The target is fluorescence recovery protein from Cyanophyceae.

Target sequence: MATTQTDGQWSNEERRIAESALKKAYRKETEALIANIRENAANVTQLEDVWQLHDFLSAKRHDIDGKYDDREDFLMFTLSKLIKTGLLDKSDLQGLAADKRAKVTVLTRM

Starting nanobody, numbered sequentially along the chain: DVQLQESGGGLVQAGGSLRLSCAASGSISRFFILGWWRQAPGKEREFVARIYSSGETDLADSVKGRFTISIDSAENTLALQMNRLKPEDTAVYYCFADGLGAYWGQGTQVTVSS

Modelled complex:
């Protein structure tokens, strides 16, 4: 049985690999953020410290929500951006088809 | 405002070592991510190394096995130990901190002669 995969399609295995990579990066960042929030909250002494923490958390939530977009249409951009910024390693994508790995590499150069 | 100041850059022969330091004007423990980025002439700024407040680290593939990132809590500094330097490591190295805002240092030049 011959199976022809069209450009840009994600197999079930490829979606699983991408999802796992995204979850890994997400957990590393959010675990560090949670630990950091405990530290900063312990150091709050003035009302201005509270507003500073609020502003930081608001901005960070938007950053995280945009950075880990797992919708299939955006996966290539999401993966390439995370690779470019070091939040993912190229080795985390071992198992994607060679053409997808090549496209991720090209997008990190843009 | 947090101020980051890099030091330790300079000229070194290929195969040599340098240690970069980054001093912060506030407690370094207030940041959930600290790291190093670099920019070579005519290229975009690229990721080098990161350390999370958890102690976990990330290193760019191009520097794995050669560079080590660490925090010196007693000195309140971030460090980058760079060993087995290559001419392609030549760049301005920037300290980066994230937590209560994103902050960049002004950079320190590292030049590796062949």
């Amino acid at each position: 049985m011959a199976t022809t995969q069209t450009d840009g399609q994600w197999s079930n295995e490829e979606r699983r690999i991408a999802e796992s990579a995204l979850k890994k990066a997400y957990r590393k960042e959010t675990e560090a953020l949670i630990a950091n929030i405990r530290e900063n909250a312990a150091n709050v002494t003035q009302l201005e410290d509270v507003w500073q923490l609020h502003d930081f958390l608001s901005a960070k939530r938007h950053d995280i929500d945009g950075k880990y977009d797992d919708r299939e249409d955006f996966l290539m951009f999401t993966l390439s951006k995370l690779i470019k910024t070091g939040l993912l390693d190229k080795s985390d994508l071992q198992g994607l088809a060679a053409d997808k790995r090549a496209k991720v590499t090209v997008l990190t150069r843009m | 405002d947090v101020q980051l100041q890099e030091s330790g850059g300079g000229l070194v022969q290929a195969g040599g070592s340098l240690r970069l330091s980054c001093a912060a004007s506030g407690s370094i423990s207030r940041f959930f991510i600290l790291g190093w980025w670099r920019q070579a002439p005519g290229k975009e700024r690229e990721f080098v190394a990161r350390i999370y407040s958890s102690g976990e680290t990330d290193l760019a593939d191009s520097v794995k096995g050669r560079f080590t990132i660490s925090i010196d809590s007693a000195e309140n500094t971030l460090a980058l130990q760079m060993n087995r330097l290559k001419p392609e490591d030549t760049a301005v190295y920037y300290c980066f901190a994230d937590g209560l805002g994103a902050y960049w240092g002004q950079g320190t030049q590292v030049t590796v002669s062949s």

All structures and outcomes described here are computed predictions, and none has been tested in the laboratory.

The first variant carries Y52L/L100F, and the modelled interface deteriorates. In the binder's CDR2, Tyr52 lies against target Lys28 and Ala32, whereas the shorter leucine reaches only Ala32. In CDR3, Leu100 fits among target Asn40, Gln52, Leu53 and Phe56, and phenylalanine gives up the contact with Leu53. Both mutations preserve hydrophobic character but lose some packing, so either may be responsible.

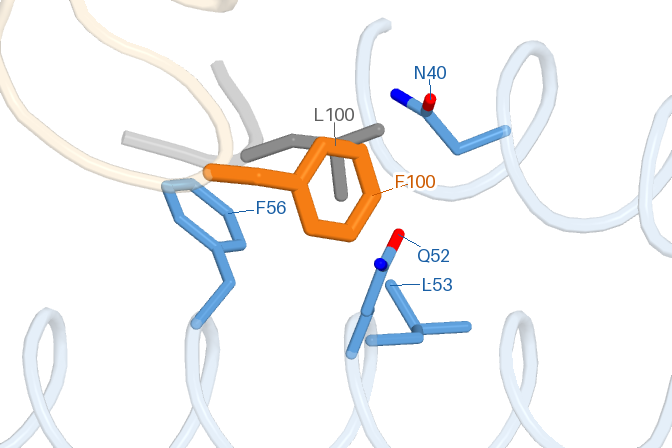
L100F beside target Asn40, Gln52, Leu53 and Phe56, with the old side chain gray, the new one orange and target residues blue. Here and below, any dashes link polar atoms that lie close in one sampled model; the description keeps to bonds found in a majority of the models.

With Y52V/L100I, the modelled interface deteriorates sharply. The binder can no longer be placed reliably, so there are no new contacts to compare. Valine and isoleucine both branch next to the backbone and may be unable to reproduce the reach of the tyrosine and leucine they replace.

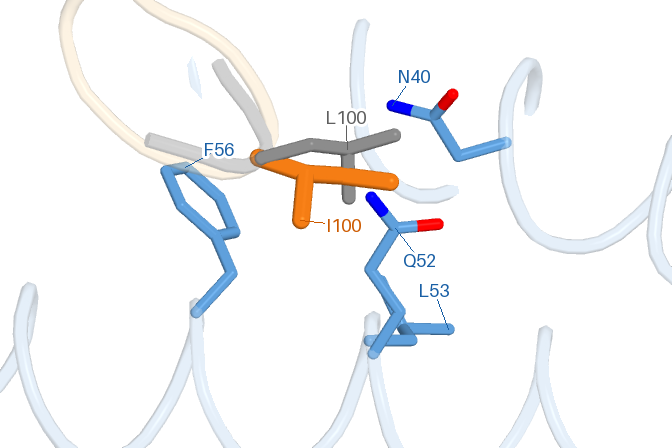
L100I overlaid on the parent pose, near target Asn40, Gln52, Leu53 and Phe56.

S53A/G101S causes the modelled interface to deteriorate. Binder Ser53 in CDR2 hydrogen-bonds to the backbone of target Ala32, while alanine, lacking the hydroxyl, merely rests against Ala32 and Asn36. In CDR3, serine loses the faint contact that Gly101 makes with target Phe56, and neighbouring Leu100 slips away from target Asn40 and Leu53. New contacts elsewhere, including a salt bridge from binder Glu56 to target Lys28, apparently do not compensate.

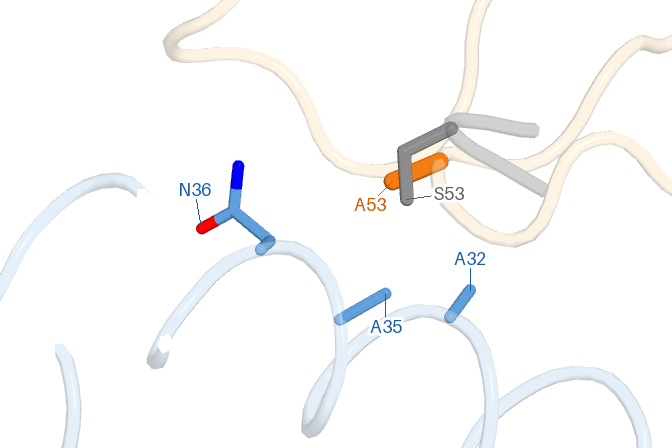
S53A with target Ala32, Ala35 and Asn36.

D98Y/G99A alters adjacent CDR3 residues, and the modelled interface improves greatly. Binder Asp98 forms a salt bridge with target Lys60. Tyrosine instead hydrogen-bonds to Lys60, Asp63 and Lys67 and lays its ring against Thr85. A hydroxyl that can both donate and accept hydrogen bonds plausibly suits this patch of mixed charge. Binder Ala99 adds a backbone hydrogen bond to target Lys60, where glycine only brushes Phe56.

The pose also shifts. Binder Ile33 settles on target Gly86 and Leu87, Arg50 moves its hydrogen bond from the backbone of target Thr85 to that of Gly86, and Leu100 now lies against target Phe56, Ala59 and Lys60. The gain cannot be divided between the mutations, and both enter the parent sequence.

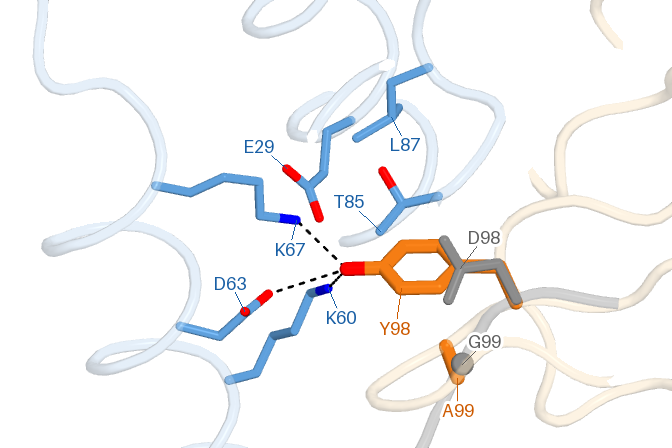
D98Y/G99A, with the old binder overlaid on the new pose, among target Glu29, Lys60, Asp63, Lys67, Thr85 and Leu87.

The modelled interface deteriorates markedly with I33S/A99V. In CDR1, Ile33 covers Gly86 and Leu87 of a target loop, but the small, polar serine only grazes Thr85. Binder Val99 retains the backbone hydrogen bond to target Lys60 and adds packing with Phe56. Lost hydrophobic cover on the loop is the more visible explanation, although the bulk of valine may also strain CDR3.

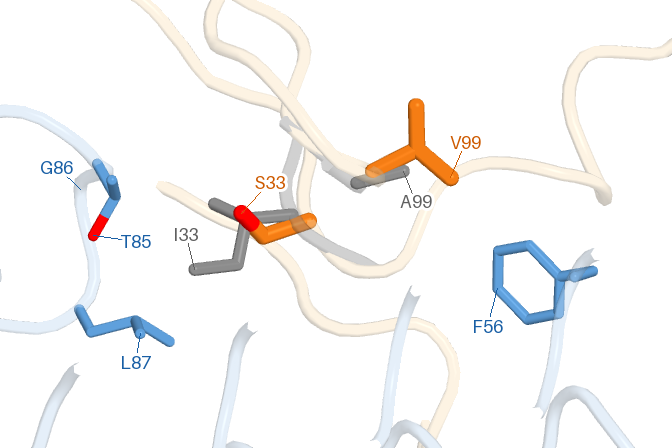
I33S/A99V near target Phe56, Thr85, Gly86 and Leu87.

R50K/Y98M leaves the modelled interface essentially unchanged. Lysine at CDR2 position 50 preserves arginine's hydrogen bond to the backbone of target Gly86. Binder Met98 forfeits the tyrosine's hydrogen bonds but lies along target Thr85 and Leu87, suggesting that nonpolar packing can stand in for them. The parent sequence is retained.

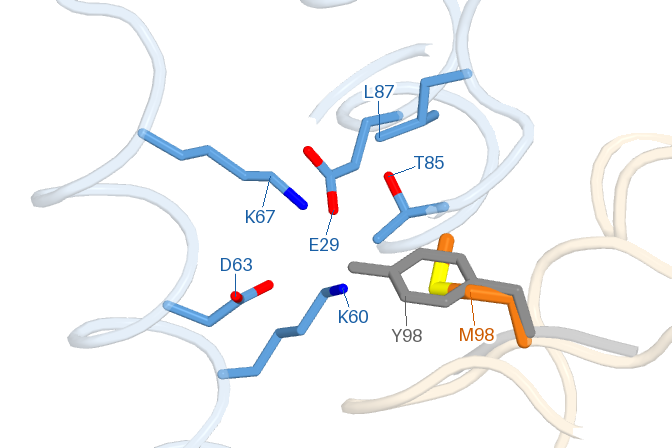
Y98M among target Glu29, Lys60, Asp63, Lys67, Thr85 and Leu87.

For Y98H/L100N, the modelled interface deteriorates severely. Binder His98 still touches target Thr85, but makes neither the tyrosine's hydrogen bonds nor the methionine's contact with Leu87. Asn100 only skims target Phe56, Ala59 and Lys60, where leucine packs closely. An amide is probably a poor partner for the aromatic and aliphatic carbons of that surface, though both mutations remove contacts.

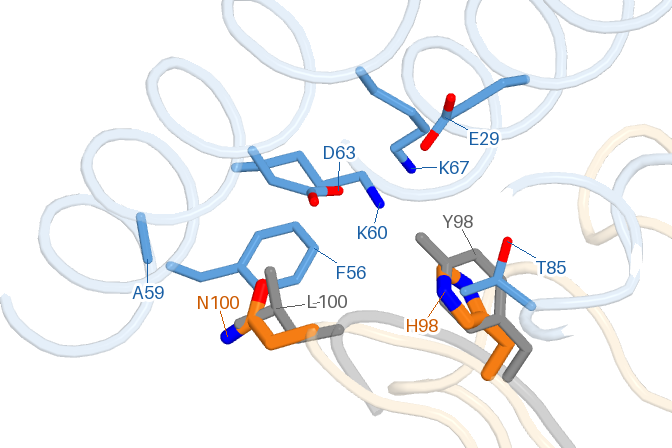
Y98H/L100N with target Glu29, Phe56, Ala59, Lys60, Asp63, Lys67 and Thr85.

When F31Q/Y52F is introduced, the modelled interface improves. Binder position 31 in CDR1 has only marginal contact with target Asn36 as either residue, and Phe52 lies against target Lys28 just as tyrosine does. A salt bridge between framework Glu44 and target Lys90 disappears. These contacts do not account for the gain. Both mutations are carried into the parent sequence.

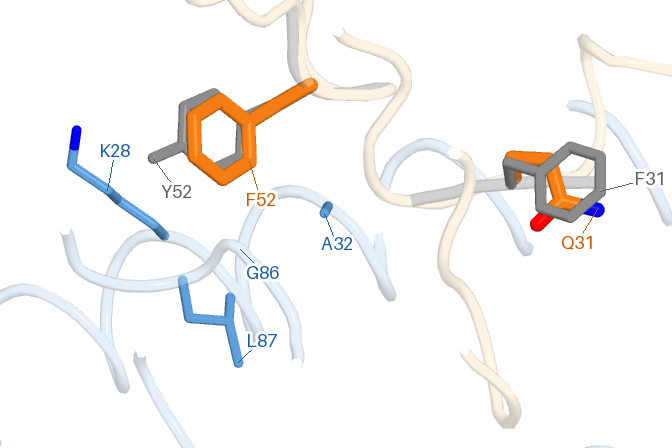
F31Q/Y52F, with target Lys28, Ala32, Gly86 and Leu87 shown.

F52Y/S54T makes no appreciable difference to the modelled interface. The restored binder Tyr52 keeps the contact with target Lys28, so the ring seems to matter more than its hydroxyl. Also in CDR2, Thr54 extends serine's contact with target Glu31 to Ala35. Binder Arg50 gains a salt bridge to target Asp89 while binder Glu56 loses one to target Arg27. Neither mutation is kept.

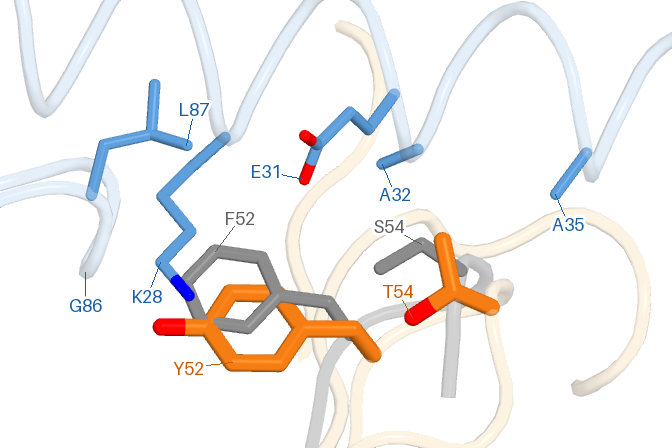
F52Y/S54T near target Lys28, Glu31, Ala32, Ala35, Gly86 and Leu87.

F32W/Y98Q makes the modelled interface deteriorate drastically, leaving no dependable pose. In the parent, Phe32 of CDR1 nestles among target Glu29, Ala32, Leu33, Asn36, Phe56 and Lys60, a site that may be too tight for tryptophan. Glutamine simultaneously removes binder Tyr98, whose hydrogen bonds in this parent also reach target Glu29.

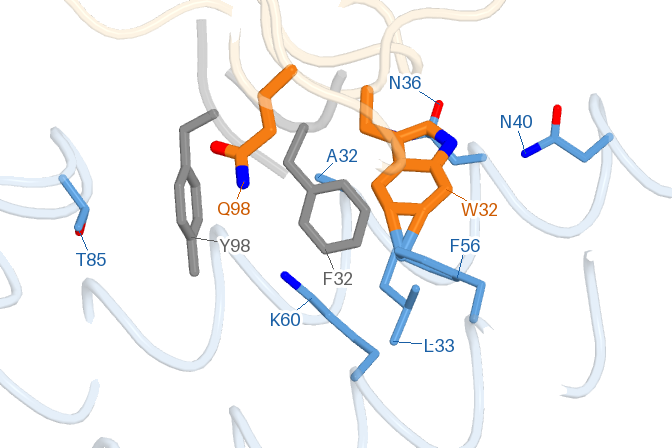
F32W/Y98Q with target Ala32, Leu33, Asn36, Asn40, Phe56, Lys60 and Thr85.

The modelled interface also deteriorates with S29R/Y98Q. In CDR1, arginine forms a salt bridge with target Glu39, which Ser29 scarcely reaches, but binder Gln98 keeps only the contact with target Thr85. The new ion pair seems insufficient to replace the tyrosine's hydrogen bonds. Because a pose survives here with Gln98, Trp32 probably contributes to the larger loss in the preceding variant.

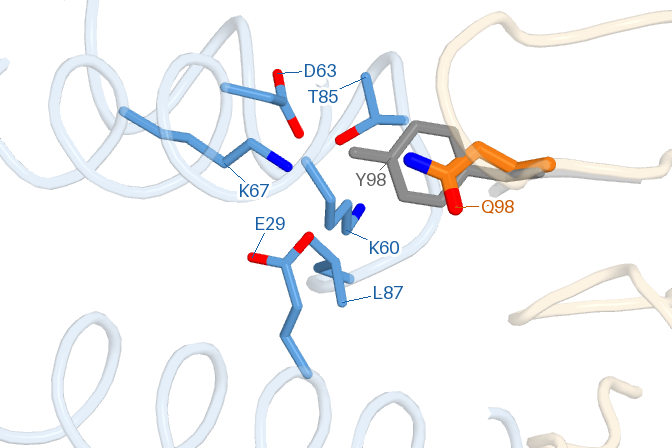
Y98Q among target Glu29, Lys60, Asp63, Lys67, Thr85 and Leu87.

With F32L alone, the modelled interface improves. Binder Leu32 keeps phenylalanine's contacts with target Ala32, Leu33, Asn36 and Lys60 and relinquishes Glu29 and Phe56. Nearby, binder Phe52 comes to rest on target Ala32, while binder Arg30 loses a backbone hydrogen bond to Asn36. A smaller, more flexible hydrophobic side chain may fit between these helical residues more comfortably, consistent with the result for the tryptophan variant. Leu32 joins the parent sequence.

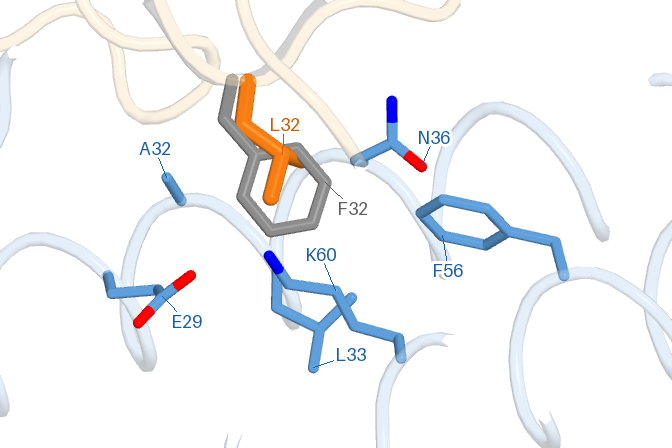
F32L amid target Glu29, Ala32, Leu33, Asn36, Phe56 and Lys60.

On introducing S54Y/Y98W, the modelled interface deteriorates. Binder Tyr54 spreads over target Lys28, Glu31 and Ala32, where serine meets only Glu31. Binder Trp98 lies against target Glu29, Thr85 and Leu87 without the tyrosine's hydrogen bonds. Binder Leu32 and Phe52 lose their respective contacts with target Lys60 and Ala32. Since the Met98 variant does without those hydrogen bonds, the cost here may come from large rings displacing their neighbours.

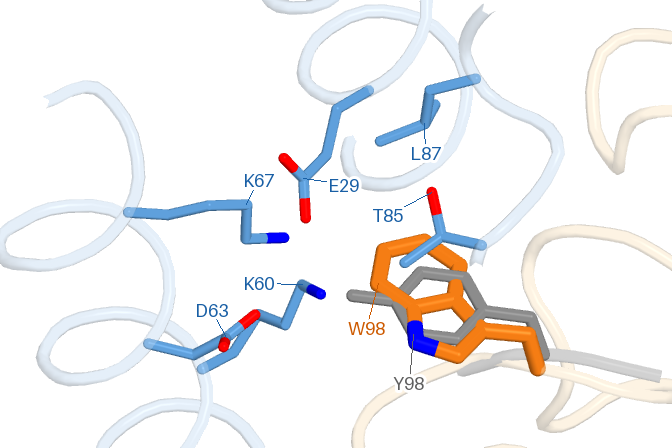
Y98W beside target Glu29, Lys60, Asp63, Lys67, Thr85 and Leu87.

The modelled interface holds steady under S29Y/R30I. Binder position 29 keeps its backbone hydrogen bond to target Asn36, and Ile30 forms another where arginine makes only slight contact. This stretch of CDR1 appears to engage mainly through its main chain, which would explain its tolerance of such different side chains. The parent sequence stays as it is.

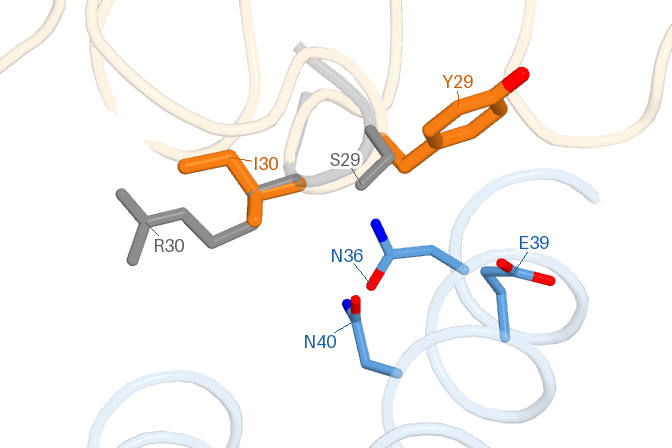
S29Y/R30I near target Asn36, Glu39 and Asn40.

With S54D/Y98V, the modelled interface deteriorates greatly and no trustworthy pose emerges. Aspartate would put a negative charge where binder Ser54 touches target Glu31. Valine has neither a hydroxyl nor the length of tyrosine or methionine at binder position 98. Both charge repulsion and lost contact are plausible causes.

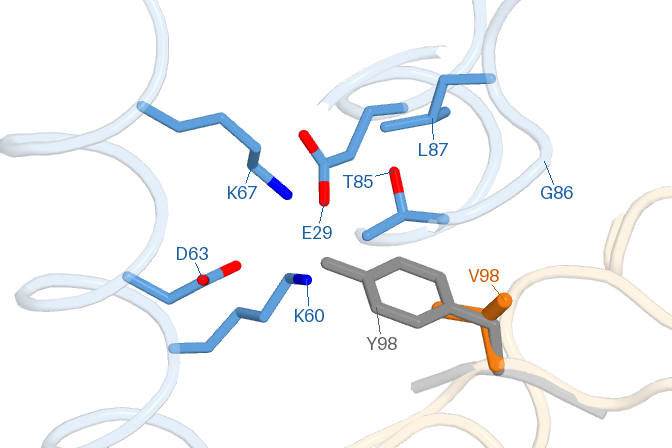
Y98V overlaid on the parent pose, with target Glu29, Lys60, Asp63, Lys67, Thr85, Gly86 and Leu87.

R50K/A99S has little net effect on the modelled interface. Binder Lys50 keeps the hydrogen bond to target Gly86 and adds a salt bridge to Asp89, while Ser99 preserves the backbone bond to target Lys60. Possibly offsetting the new ion pair, binder Asp58 approaches the like-charged Asp89, and binder Trp37 and Phe96 lose contact with Gly86. The mutations are not retained.

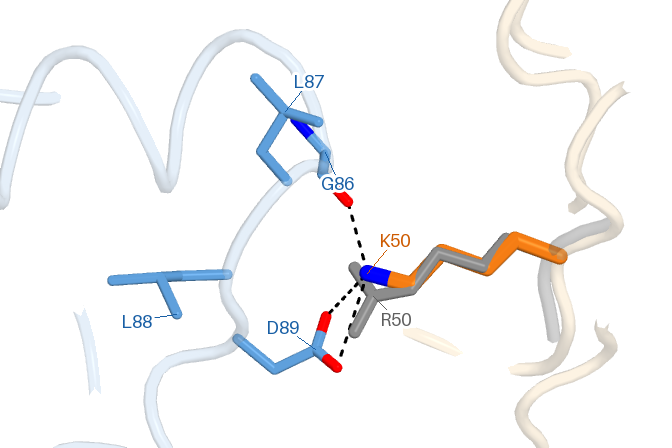
R50K beside target Gly86, Leu87, Leu88 and Asp89.

L100Y/A102D in CDR3 causes the modelled interface to deteriorate steeply. Binder Tyr100 touches target Ala59 but loses leucine's packing on Phe56 and Lys60, and Tyr98 loses its hydrogen bond to Lys60. Binder Asp102 finds no stable partner, whereas alanine lightly touches target Lys84. The larger ring may unseat the loop, although the added charge could also contribute.

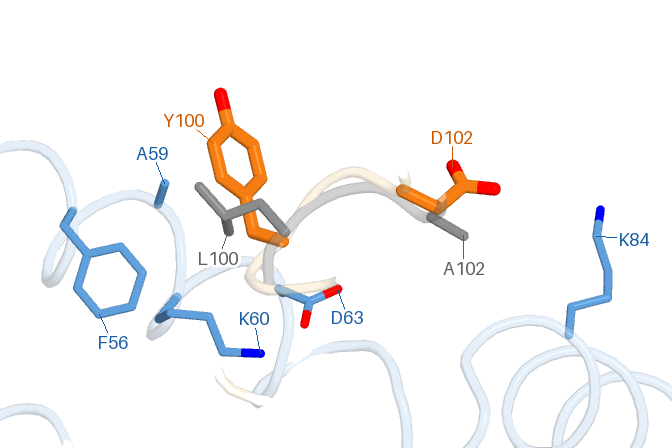
L100Y/A102D with target Phe56, Ala59, Lys60, Asp63 and Lys84.

The best design overall combines F31Q/F32L/Y52F/D98Y/G99A. Its interface is confidently predicted and improves greatly on that of the starting nanobody.

Final sequence: DVQLQESGGGLVQAGGSLRLSCAASGSISRQLILGWWRQAPGKEREFVARIFSSGETDLADSVKGRFTISIDSAENTLALQMNRLKPEDTAVYYCFAYALGAYWGQGTQVTVSS

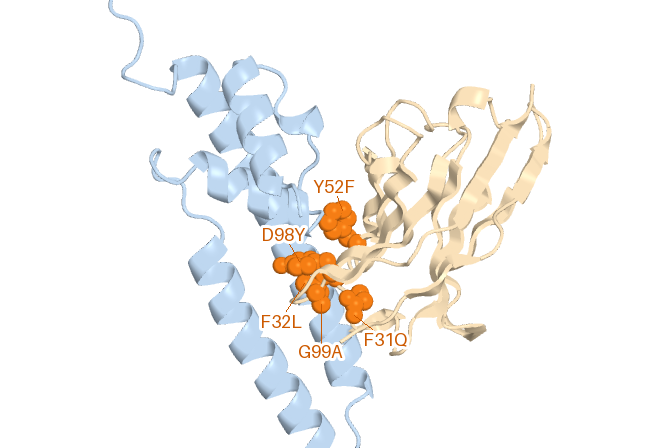
The whole final complex, with the target pale blue, the binder pale orange and side chains that differ from the start as orange spheres.

For this target, the predictions favor well-fitted hydrophobic side chains around a polar CDR3 anchor. Binder Tyr98 reaches target Glu29, Lys60, Asp63 and Lys67 while packing on Thr85, and methionine is the only replacement seen in a variant that matches its parent. Beside it, a small residue at 99 offers its backbone to target Lys60, and Leu100 covers Phe56, Ala59 and Lys60. In CDR1, leucine is preferred to phenylalanine at 32, the one benefit traced to a single mutation, and Ile33 covers target Gly86 and Leu87. In CDR2, the favored pattern is arginine or lysine at 50 for the backbone of target Gly86, an aromatic ring at 52 against Lys28, Ser53 for the backbone of Ala32, and a small neutral residue at 54. Binder Glu56 and Asp58 complement the basic patch at target Arg27 and Lys28, while binder positions 29 and 30 appear permissive.

With the caution that these mutations were made in pairs, the predictions argue against tryptophan at binder position 32, serine at 33, aliphatic residues at 52, bulk or negative charge at 54, histidine, glutamine, tryptophan or valine at 98, and each tested replacement of Leu100. Added salt bridges or larger side chains bring no predicted gain in variants that also disturb the existing fit.